A single cysteine, set in a loop, stood out among the residues of the site examined here, on a ubiquitin-like protease family profile domain-containing protein from Vitis.

The target sequence was: MFVRDVFNIDNPHVILPNVEDSHSLSTLESLVVAYVFDVSLDKSELLVNFQYEHANRADFLTLGPRQELLDVIINVFACKLNNFENKFKGIWPTRCYLPTTFAQIILHGGRKLATATKMFTHIIKHMDEMNDCDKLYIPMHDACSDHWYLCVINLHQRIIHILDSLPSIERDDMRTSSVRTMVEECAHFFNLNGHLKNLSSVPIERPTWVDVQANGWDCGVHVINHMRRSDFMDSSSTPSHWDSTAIRHKLAIELLLDDENSEKAIILDKVQNHAKIKRRRV

The starting design, a 93-residue minibinder, was: DDDDDDNRRAFRKLMEKLKKKMKRFMEHMGSKFKRFMERFKRRFNRDDDDGDDKDDLKEELEFFLEFFLLRLLIRLRSFKFQFEEAMLRFQRR

The two are predicted to dock like this:
């Protein structure tokens, strides 16, 4: 592509946004986005309902452009990913995705650990989870900077990765220390035979392939993207173009249209009705 | 003095951001409480008079309330950290 070709109005590579490309939304997907992010609609309307996590329109508005994600969005996405992993339980080693409260309770709930243990046992029992896992995905929150990052414990390879899209000279040591503390408490908390024993000696590494966020609002989106990243993806490649708005729209669509979302059928009816009303307003 | 005006404006913007985050969190916690109570009422009103079912319901309610309160406490501590950091930055300028 030459500069001359880019500025040619007849050049097929200079195309209006409504022309199909690999990242364009289908008609249904566009209608879903229009419905979800319509600020004139009831913000308390339930849009996603999974067994243990739910999200309303107010929560989904944090997936809007330039918004910092509410932890709820990370939690419903973790639920979605666990539901997918449950399809393969007993067939091959799976991934376990923990809620945002897991690390927070371990790091900050200390004197109430016995109560927290009961709560996590209840949650994990319904996730059908830890004895069959290859990897644990644990969202981490740095409260001082209000920053989301991700801890991935690879149980078979015996390595811990910190996936942090905004590394910070001021905070990195504290974030690594928080991960070490959380991992050491996991061994006590789960009392799992074999898998979590001796984690105190497991190295913690920060892989070099992790994208660095260019803005102050996408850290939660990077966490979700890392949680769903394929094990077989080329970890050495330069990341594709980061289109924050497009990624956020795709995440919202993935959550609403998930087959495990009990609100899906109701919401799709409302999406169609919303589209009819908008056409009449012209 | 112009630096003082800019510092004050940045502080106000950060405070409004923190208020918005807390409001969204409290709204979500209210929704979570409502959803739990709807499920709890459904199970409590079943025709099954098995006493073990009632003991299970009591245990679930206790666990929910403990988790609900602990999550509130953790979020309040996080909000406090963010507020204190904002105050330190404002005072240094």
């Amino acid at each position: 592509m030459f500069v001359r070709d880019v500025f040619n109005i007849d050049n097929p590579h200079v195309i209006l946004p409504n022309v199909e490309d690999s990242h364009s939304l289908s008609t249904l997907e566009s209608l879903v986005v229009a419905y979800v992010f319509d600020v004139s609609l009831d913000k308390s309307e339930l849009l996603v309902n999974f067994q243990y996590e739910h999200a309303n329109r107010a929560d989904f508005l944090t997936l809007g452009p330039r918004q910092e994600l509410l932890d709820v969005i990370i939690n419903v996405f973790a639920c979605k990913l666990n539901n997918f992993e449950n399809k393969f339980k007993g067939i091959w080693p799976t991934r376990c995705y923990l809620p945002t409260t897991f690390a927070q309770i371990i790091l900050h709930g200390g004197r109430k650990l016995a109560t927290a243990t009961k709560m996590f046992t209840h949650i994990i029992k319904h996730m059908d989870e830890m004895n069959d896992c290859d990897k644990l995905y644990i969202p981490m929150h740095d409260a001082c900077s209000d920053h989301w990052y991700l801890c991935v414990i690879n149980l078979h390879q015996r390595i811990i990765h910190i996936l942090d899209s905004l590394p910070s000279i001021e905070r990195d040591d504290m974030r690594t220390s928080s991960v070490r503390t959380m991992v050491e408490e996991c061994a006590h908390f789960f009392n799992l035979n074999g898998h979590l024993k001796n984690l105190s000696s497991v190295p913690i590494e920060r892989p070099t392939w992790v994208d660095v966020q260019a803005n102050g609002w996408d850290c939660g989106v990077h966490v979700i993207n890392h949680m769903r990243r394929s094990d077989f993806m080329d970890s050495s490649s330069t990341p594709s173009h980061w289109d924050s708005t497009a990624i956020r729209h795709k995440l919202a669509i993935e959550l609403l249209l998930d087959d495990e979302n009990s609100e899906k059928a109701i919401i799709l009816d409302k999406v169609q009705n919303h589209a009819k009303i908008k056409r009449r307003r012209v | 003095d112009d630096d003082d005006d800019d510092n004050r404006r940045a502080f106000r913007k950060l405070m409004e951001k923190l208020k918005k985050k807390m409001k969204r969190f409290m709204e979500h916690m209210g929704s979570k409480f409502k959803r739990f109570m709807e499920r709890f009422k459904r199970r409590f009103n079943r025709d099954d008079d098995d006493g073990d079912d009632k003991d299970d319901l009591k245990e679930e309610l206790e666990f929910f309330l403990e988790f609900f309160l602990l999550r509130l406490l953790i979020r309040l501590r996080s909000f406090k950290f963010q507020f204190e950091e904002a105050m330190l930055r404002f005072q240094r300028r």

All structures and binding effects came from computation rather than experiment. The starting design could not be placed on the target with confidence. Each variant was made from, and compared with, the best design so far.

K32->Y, in binder helix 1, was likely neutral for binding relative to the starting design. The tyrosine lay against target H54, but the original lysine had no reliable placement for comparison. The substitution was not kept.

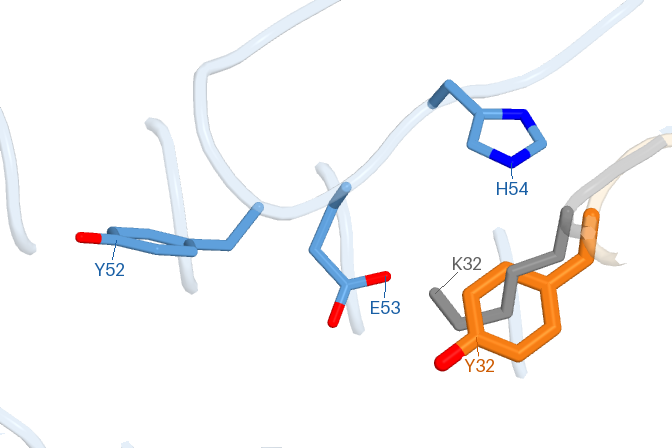
K32->Y is shown near target Y52, E53 and H54, with the old side chain gray, the new one orange and target residues blue. Each close-up shows one of several predicted models, with close polar atoms joined by dashes; a bond that most other predictions lack is treated as absent in the text.

The R71->T + R77->K variant was predicted to engage the target more strongly. Both positions lay in helix 2 and had no dependable contacts beforehand. Afterwards, binder T71 only grazed target T101, and binder K77 made no lasting contact. Removing a long, charged side chain at position 71 may have let the helix settle against the target, although neither substitution was tested alone. Both were carried forward.

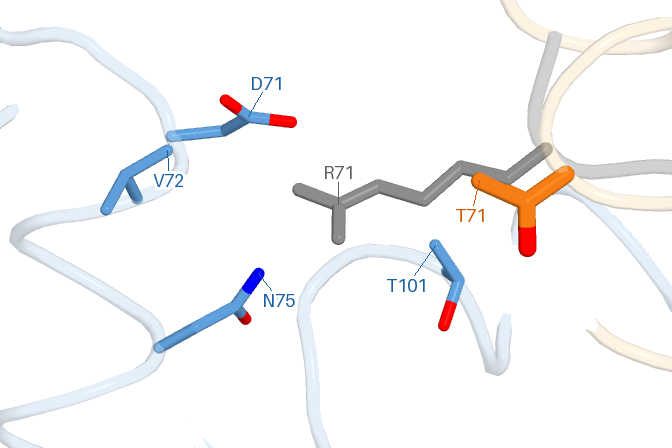
R71->T is shown with target D71, V72, N75 and T101.

Introducing R35->H into helix 1 loosened the binder's predicted grip. The arginine had hydrogen-bonded to target N49 and rested against target H54, whereas histidine kept only the H54 contact. In helix 2, binder F67 also lost target I105, and binder L70 lost target K112. The shorter polar side chain apparently gave up a hydrogen bond without compensation, and it was discarded.

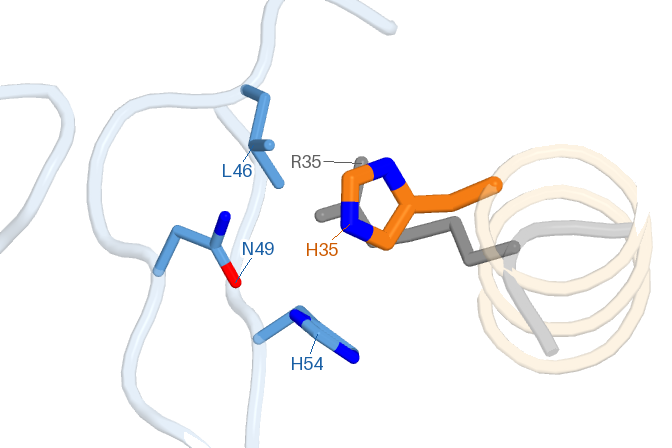
R35->H is shown with target L46, N49 and H54.

For R35->L, the prediction was strongly favorable. Leucine also gave up the hydrogen bond to target N49, but it contacted target L46 as well as H54, suggesting that a nonpolar side chain suited this patch. Elsewhere, binder K32 gained contact with target H54, binder Q82 exchanged packing against target D146 for a hydrogen bond to it, and binder R24 lost target L70. This variant became the best design so far.

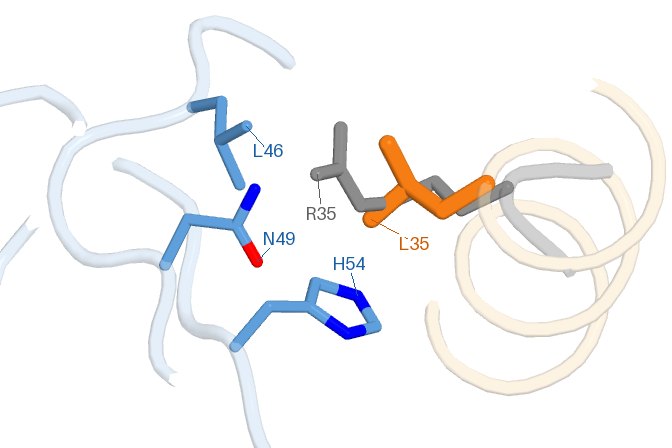
R35->L is shown with target L46, N49 and H54.

Bearing I74->V in helix 2, the binder was expected to bind more strongly. Isoleucine had contacted Q104, I105 and H108 on a target helix, and valine retained the first two. Binder R24 gained target A58 and L70, while binder F67 gained target I123. A side chain one carbon smaller, yet still nonpolar, may have allowed both binder helices to seat better. Valine was retained.

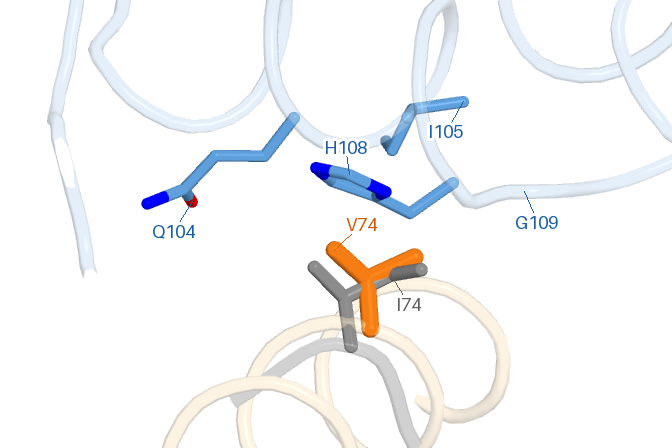
I74->V is shown with target Q104, I105, H108 and G109.

K21->H + L70->I was likely detrimental to binding. In helix 1, K21 had formed salt bridges with target E68 and D146, which the shorter, largely uncharged histidine scarcely reached. In helix 2, either residue at position 70 contacted target I105. Binder K17 gained a salt bridge to target D146, but binder Q82 lost its hydrogen bond to the backbone of target A143. Loss of the K21 charge pairs was a plausible cause, though it was not isolated. Neither substitution was kept.

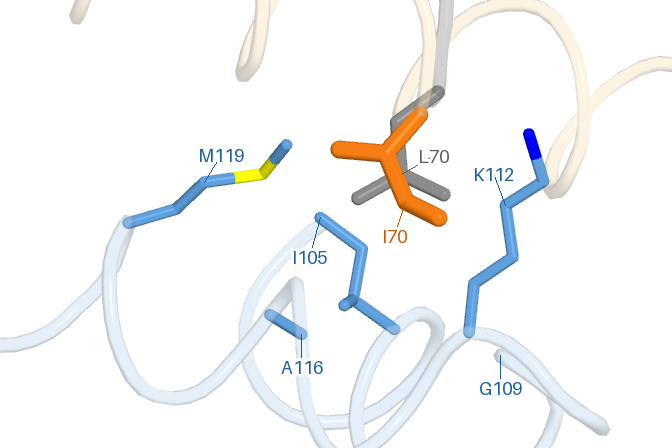
L70->I is shown with target I105, G109, K112, A116 and M119.

With F63->T + F67->G + S78->I, all in helix 2, engagement with the target likely intensified. Position 63 moved from target H122 to K118. Binder F67 had lain against target I105, M119 and I123, whereas glycine only brushed target T115 and M119. Binder S78 had hardly reached target H141 and A143, whereas isoleucine settled against target Q104 and H108.

Binder E66 also gained a salt bridge to target K118, and binder L70 and V74 gained target T115 and H108, respectively, while binder K32 lost a salt bridge to target E53. Removing the aromatic rings and enlarging position 78 may together have improved the fit between helices, but no single substitution could be credited. All three were carried forward.

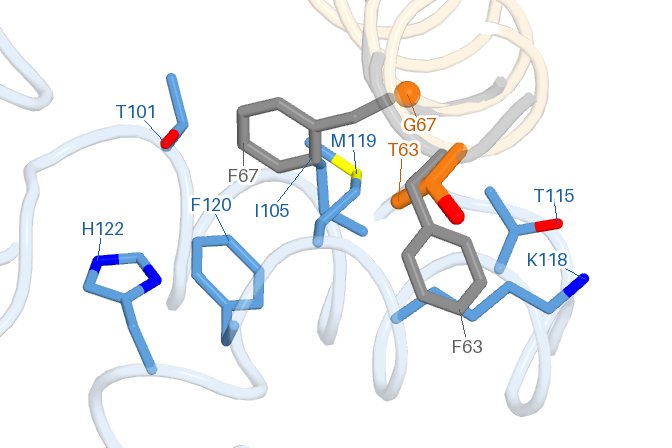
F67->G and F63->T are shown with target residues including I105, T115, K118, M119 and H122.

Adding I78->F + R89->L to helix 2 weakened the modelled hold on the target. Phenylalanine contacted target A143 in place of Q104 and H108. Binder R89 had hydrogen-bonded to the backbone of target C144, the loop cysteine, whereas leucine, with no side-chain donor, found no stable partner. Either loss could have accounted for the result, and the pair was dropped.

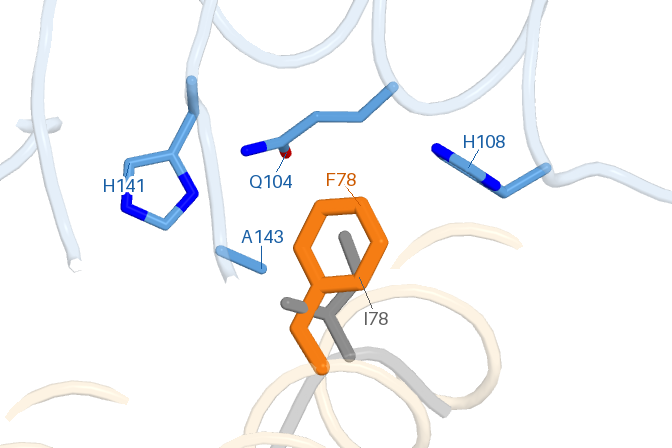
I78->F is shown with target Q104, H108, H141 and A143.

For E85->Q, in helix 2, essentially no effect on binding was predicted. Glutamate and glutamine both made only marginal contact with target C144, so the charge here seemed to matter little. Binder E85 remained.

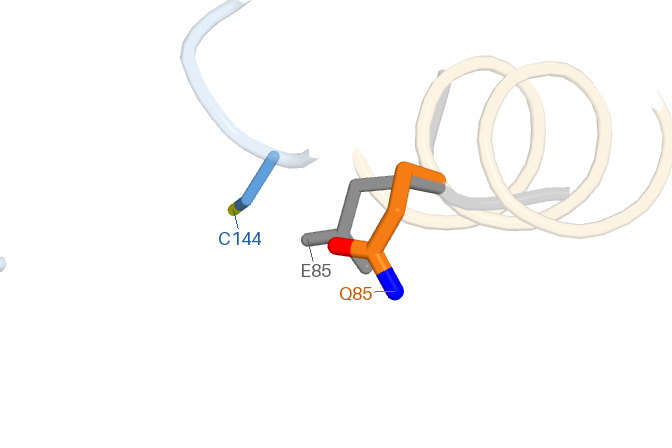
E85->Q is shown with target C144.

Carrying R24->I + L35->H + Q82->I, the binder was predicted to bind far less strongly. In helix 1, I24 kept contact with target L70 but lost the arginine's contact with target A58 and its salt bridge to D59. Binder H35 merely skimmed target L46, N49 and H54, where leucine had fitted against L46 and H54. In helix 2, I82 still touched target A143 but lacked glutamine's hydrogen bonds to that residue's backbone and to target D146.

Binder S31 also stopped resting against target H54, and binder R39 and R89 lost hydrogen bonds to target N49 and the C144 backbone, respectively. Histidine at position 35 had fared poorly before, but the damage here could not be apportioned. The variant was discarded.

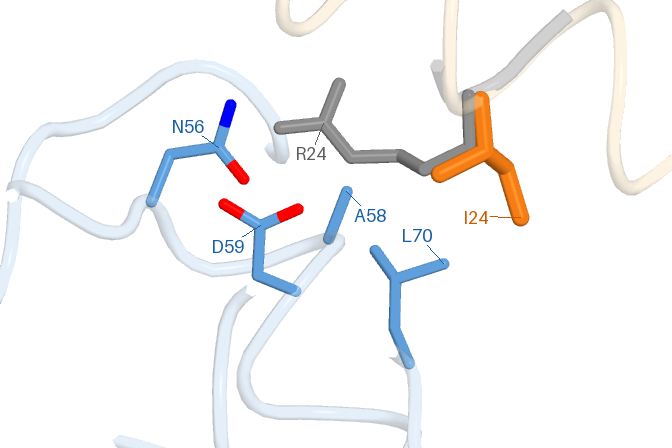
R24->I is shown with target N56, A58, D59 and L70.

K17->R + T63->N was likely neutral relative to the best design so far. In helix 1, arginine preserved the lysine's salt bridge to target E68, added one to target D146, and shifted its packing from the former to the latter. In helix 2, asparagine met target K118 as threonine had. The contacts did not explain why the extra salt bridge brought no gain. Neither substitution was adopted.

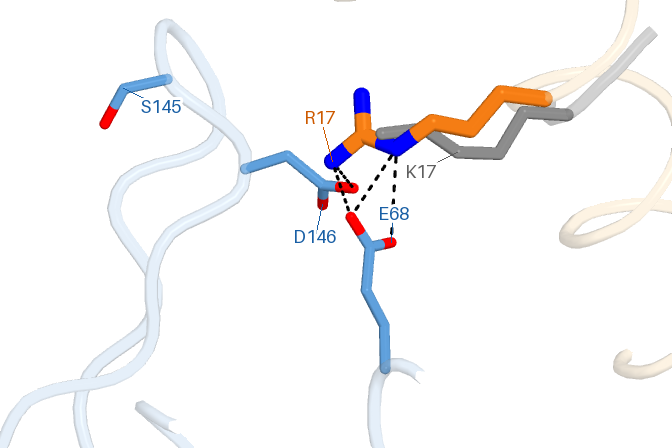
K17->R is shown with target E68, S145 and D146.

The T63->N + R75->K + L88->K variant's engagement with the target likely remained steady. Among these helix 2 positions, 63 again kept contact with target K118, and 88 had no persistent partner as leucine or lysine. Binder K75 maintained the arginine's salt bridge to target D71 and added a hydrogen bond to target Q104. Preservation of the existing contacts probably explained the similar result, and the variant was set aside.

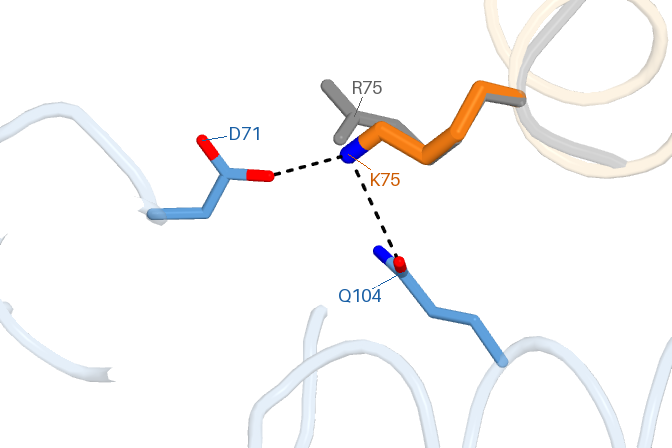
R75->K is shown with target D71 and Q104.

Grafting E66->Q + V74->E onto helix 2 loosened the binder's predicted grip. Glutamine lost the glutamate's salt bridge to target K118, only grazing that residue and target T115. Valine had fitted against target Q104, I105 and H108, whereas binder E74 kept only I105. Binder R24 also lost its salt bridge to target D59, and binder I78 lost target H108. Both the broken charge pair and a carboxylate beside nonpolar target I105 may have been costly. Neither substitution was kept.

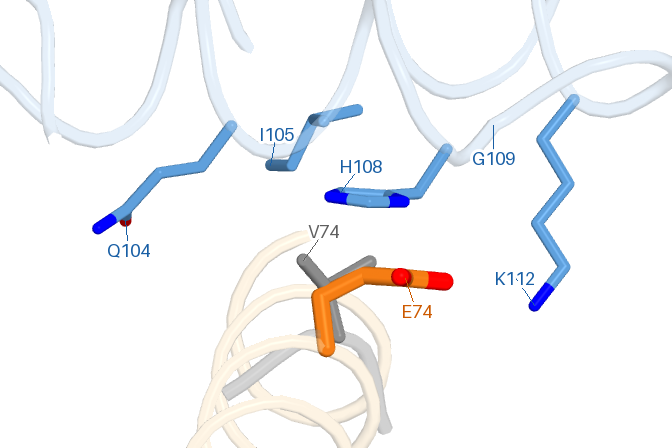
V74->E is shown with target Q104, I105, H108, G109 and K112.

R75->K alone, in helix 2, had no appreciable computed effect on binding. Lysine paired with target D71 as arginine had, suggesting that either positive side chain sufficed. Binder R75 stayed.

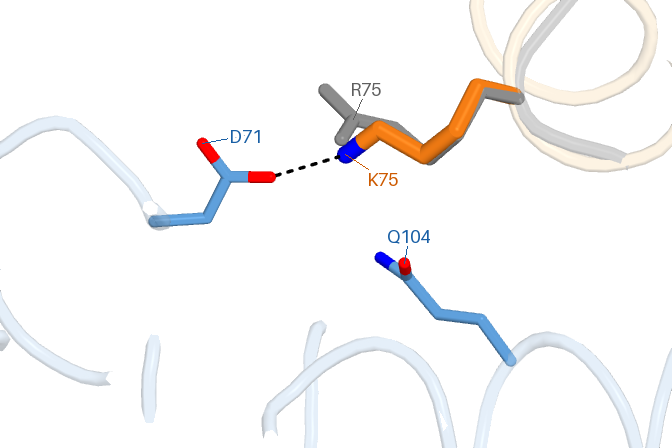
R75->K is shown with target D71 and Q104.

Bearing D6->E + M87->V, the binder was expected to bind with about the same strength. Neither position 6 in helix 1 nor position 87 in helix 2 touched the target consistently, before or after, which probably explained the result. The substitutions were not adopted.

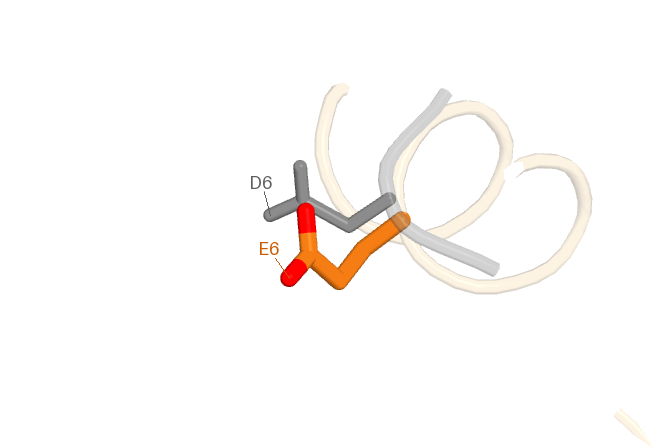
D6->E is shown with no target residue close enough to be drawn.

The best design overall carried R35->L + F63->T + F67->G + R71->T + I74->V + R77->K + S78->I. It was predicted to bind far better than the starting design, and its interface was modelled with confidence.

Its sequence was: DDDDDDNRRAFRKLMEKLKKKMKRFMEHMGSKFKLFMERFKRRFNRDDDDGDDKDDLKEELETFLEGFLLTLLVRLKIFKFQFEEAMLRFQRR

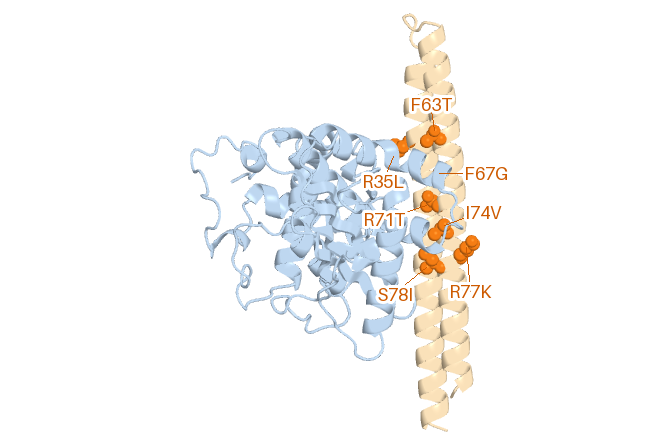
The final complex is shown with the target pale blue, the binder pale orange and the side chains that differ from the start as orange spheres.

On binder helix 1, the predictions favored leucine at position 35, against target L46 and H54, the largest gain traced to a single substitution. Positive side chains at positions 17, 21 and 24 complemented target E68, D146 and D59. Binder H28, S31 and K32 clustered around target H54, and binder R39 hydrogen-bonded to target N49 and the adjacent backbone.

On binder helix 2, they favored aliphatic L70, V74 and I78 along the target helix bearing Q104, I105 and H108, with smaller residues at positions 63, 67 and 71 supported only in combinations. Binder E66 and R75 supplied opposite charges to target K118 and D71, while binder F81, Q82 and R89 held the target loop around C144 through packing and hydrogen bonds.

The predictions argued against histidine at binder position 35. Less certainly, because the substitutions came in groups, they also disfavored removing the charges at 21, 24 or 66, placing glutamate at 74 or phenylalanine at 78, and replacing the hydrogen-bond donors at 82 or 89 with nonpolar side chains.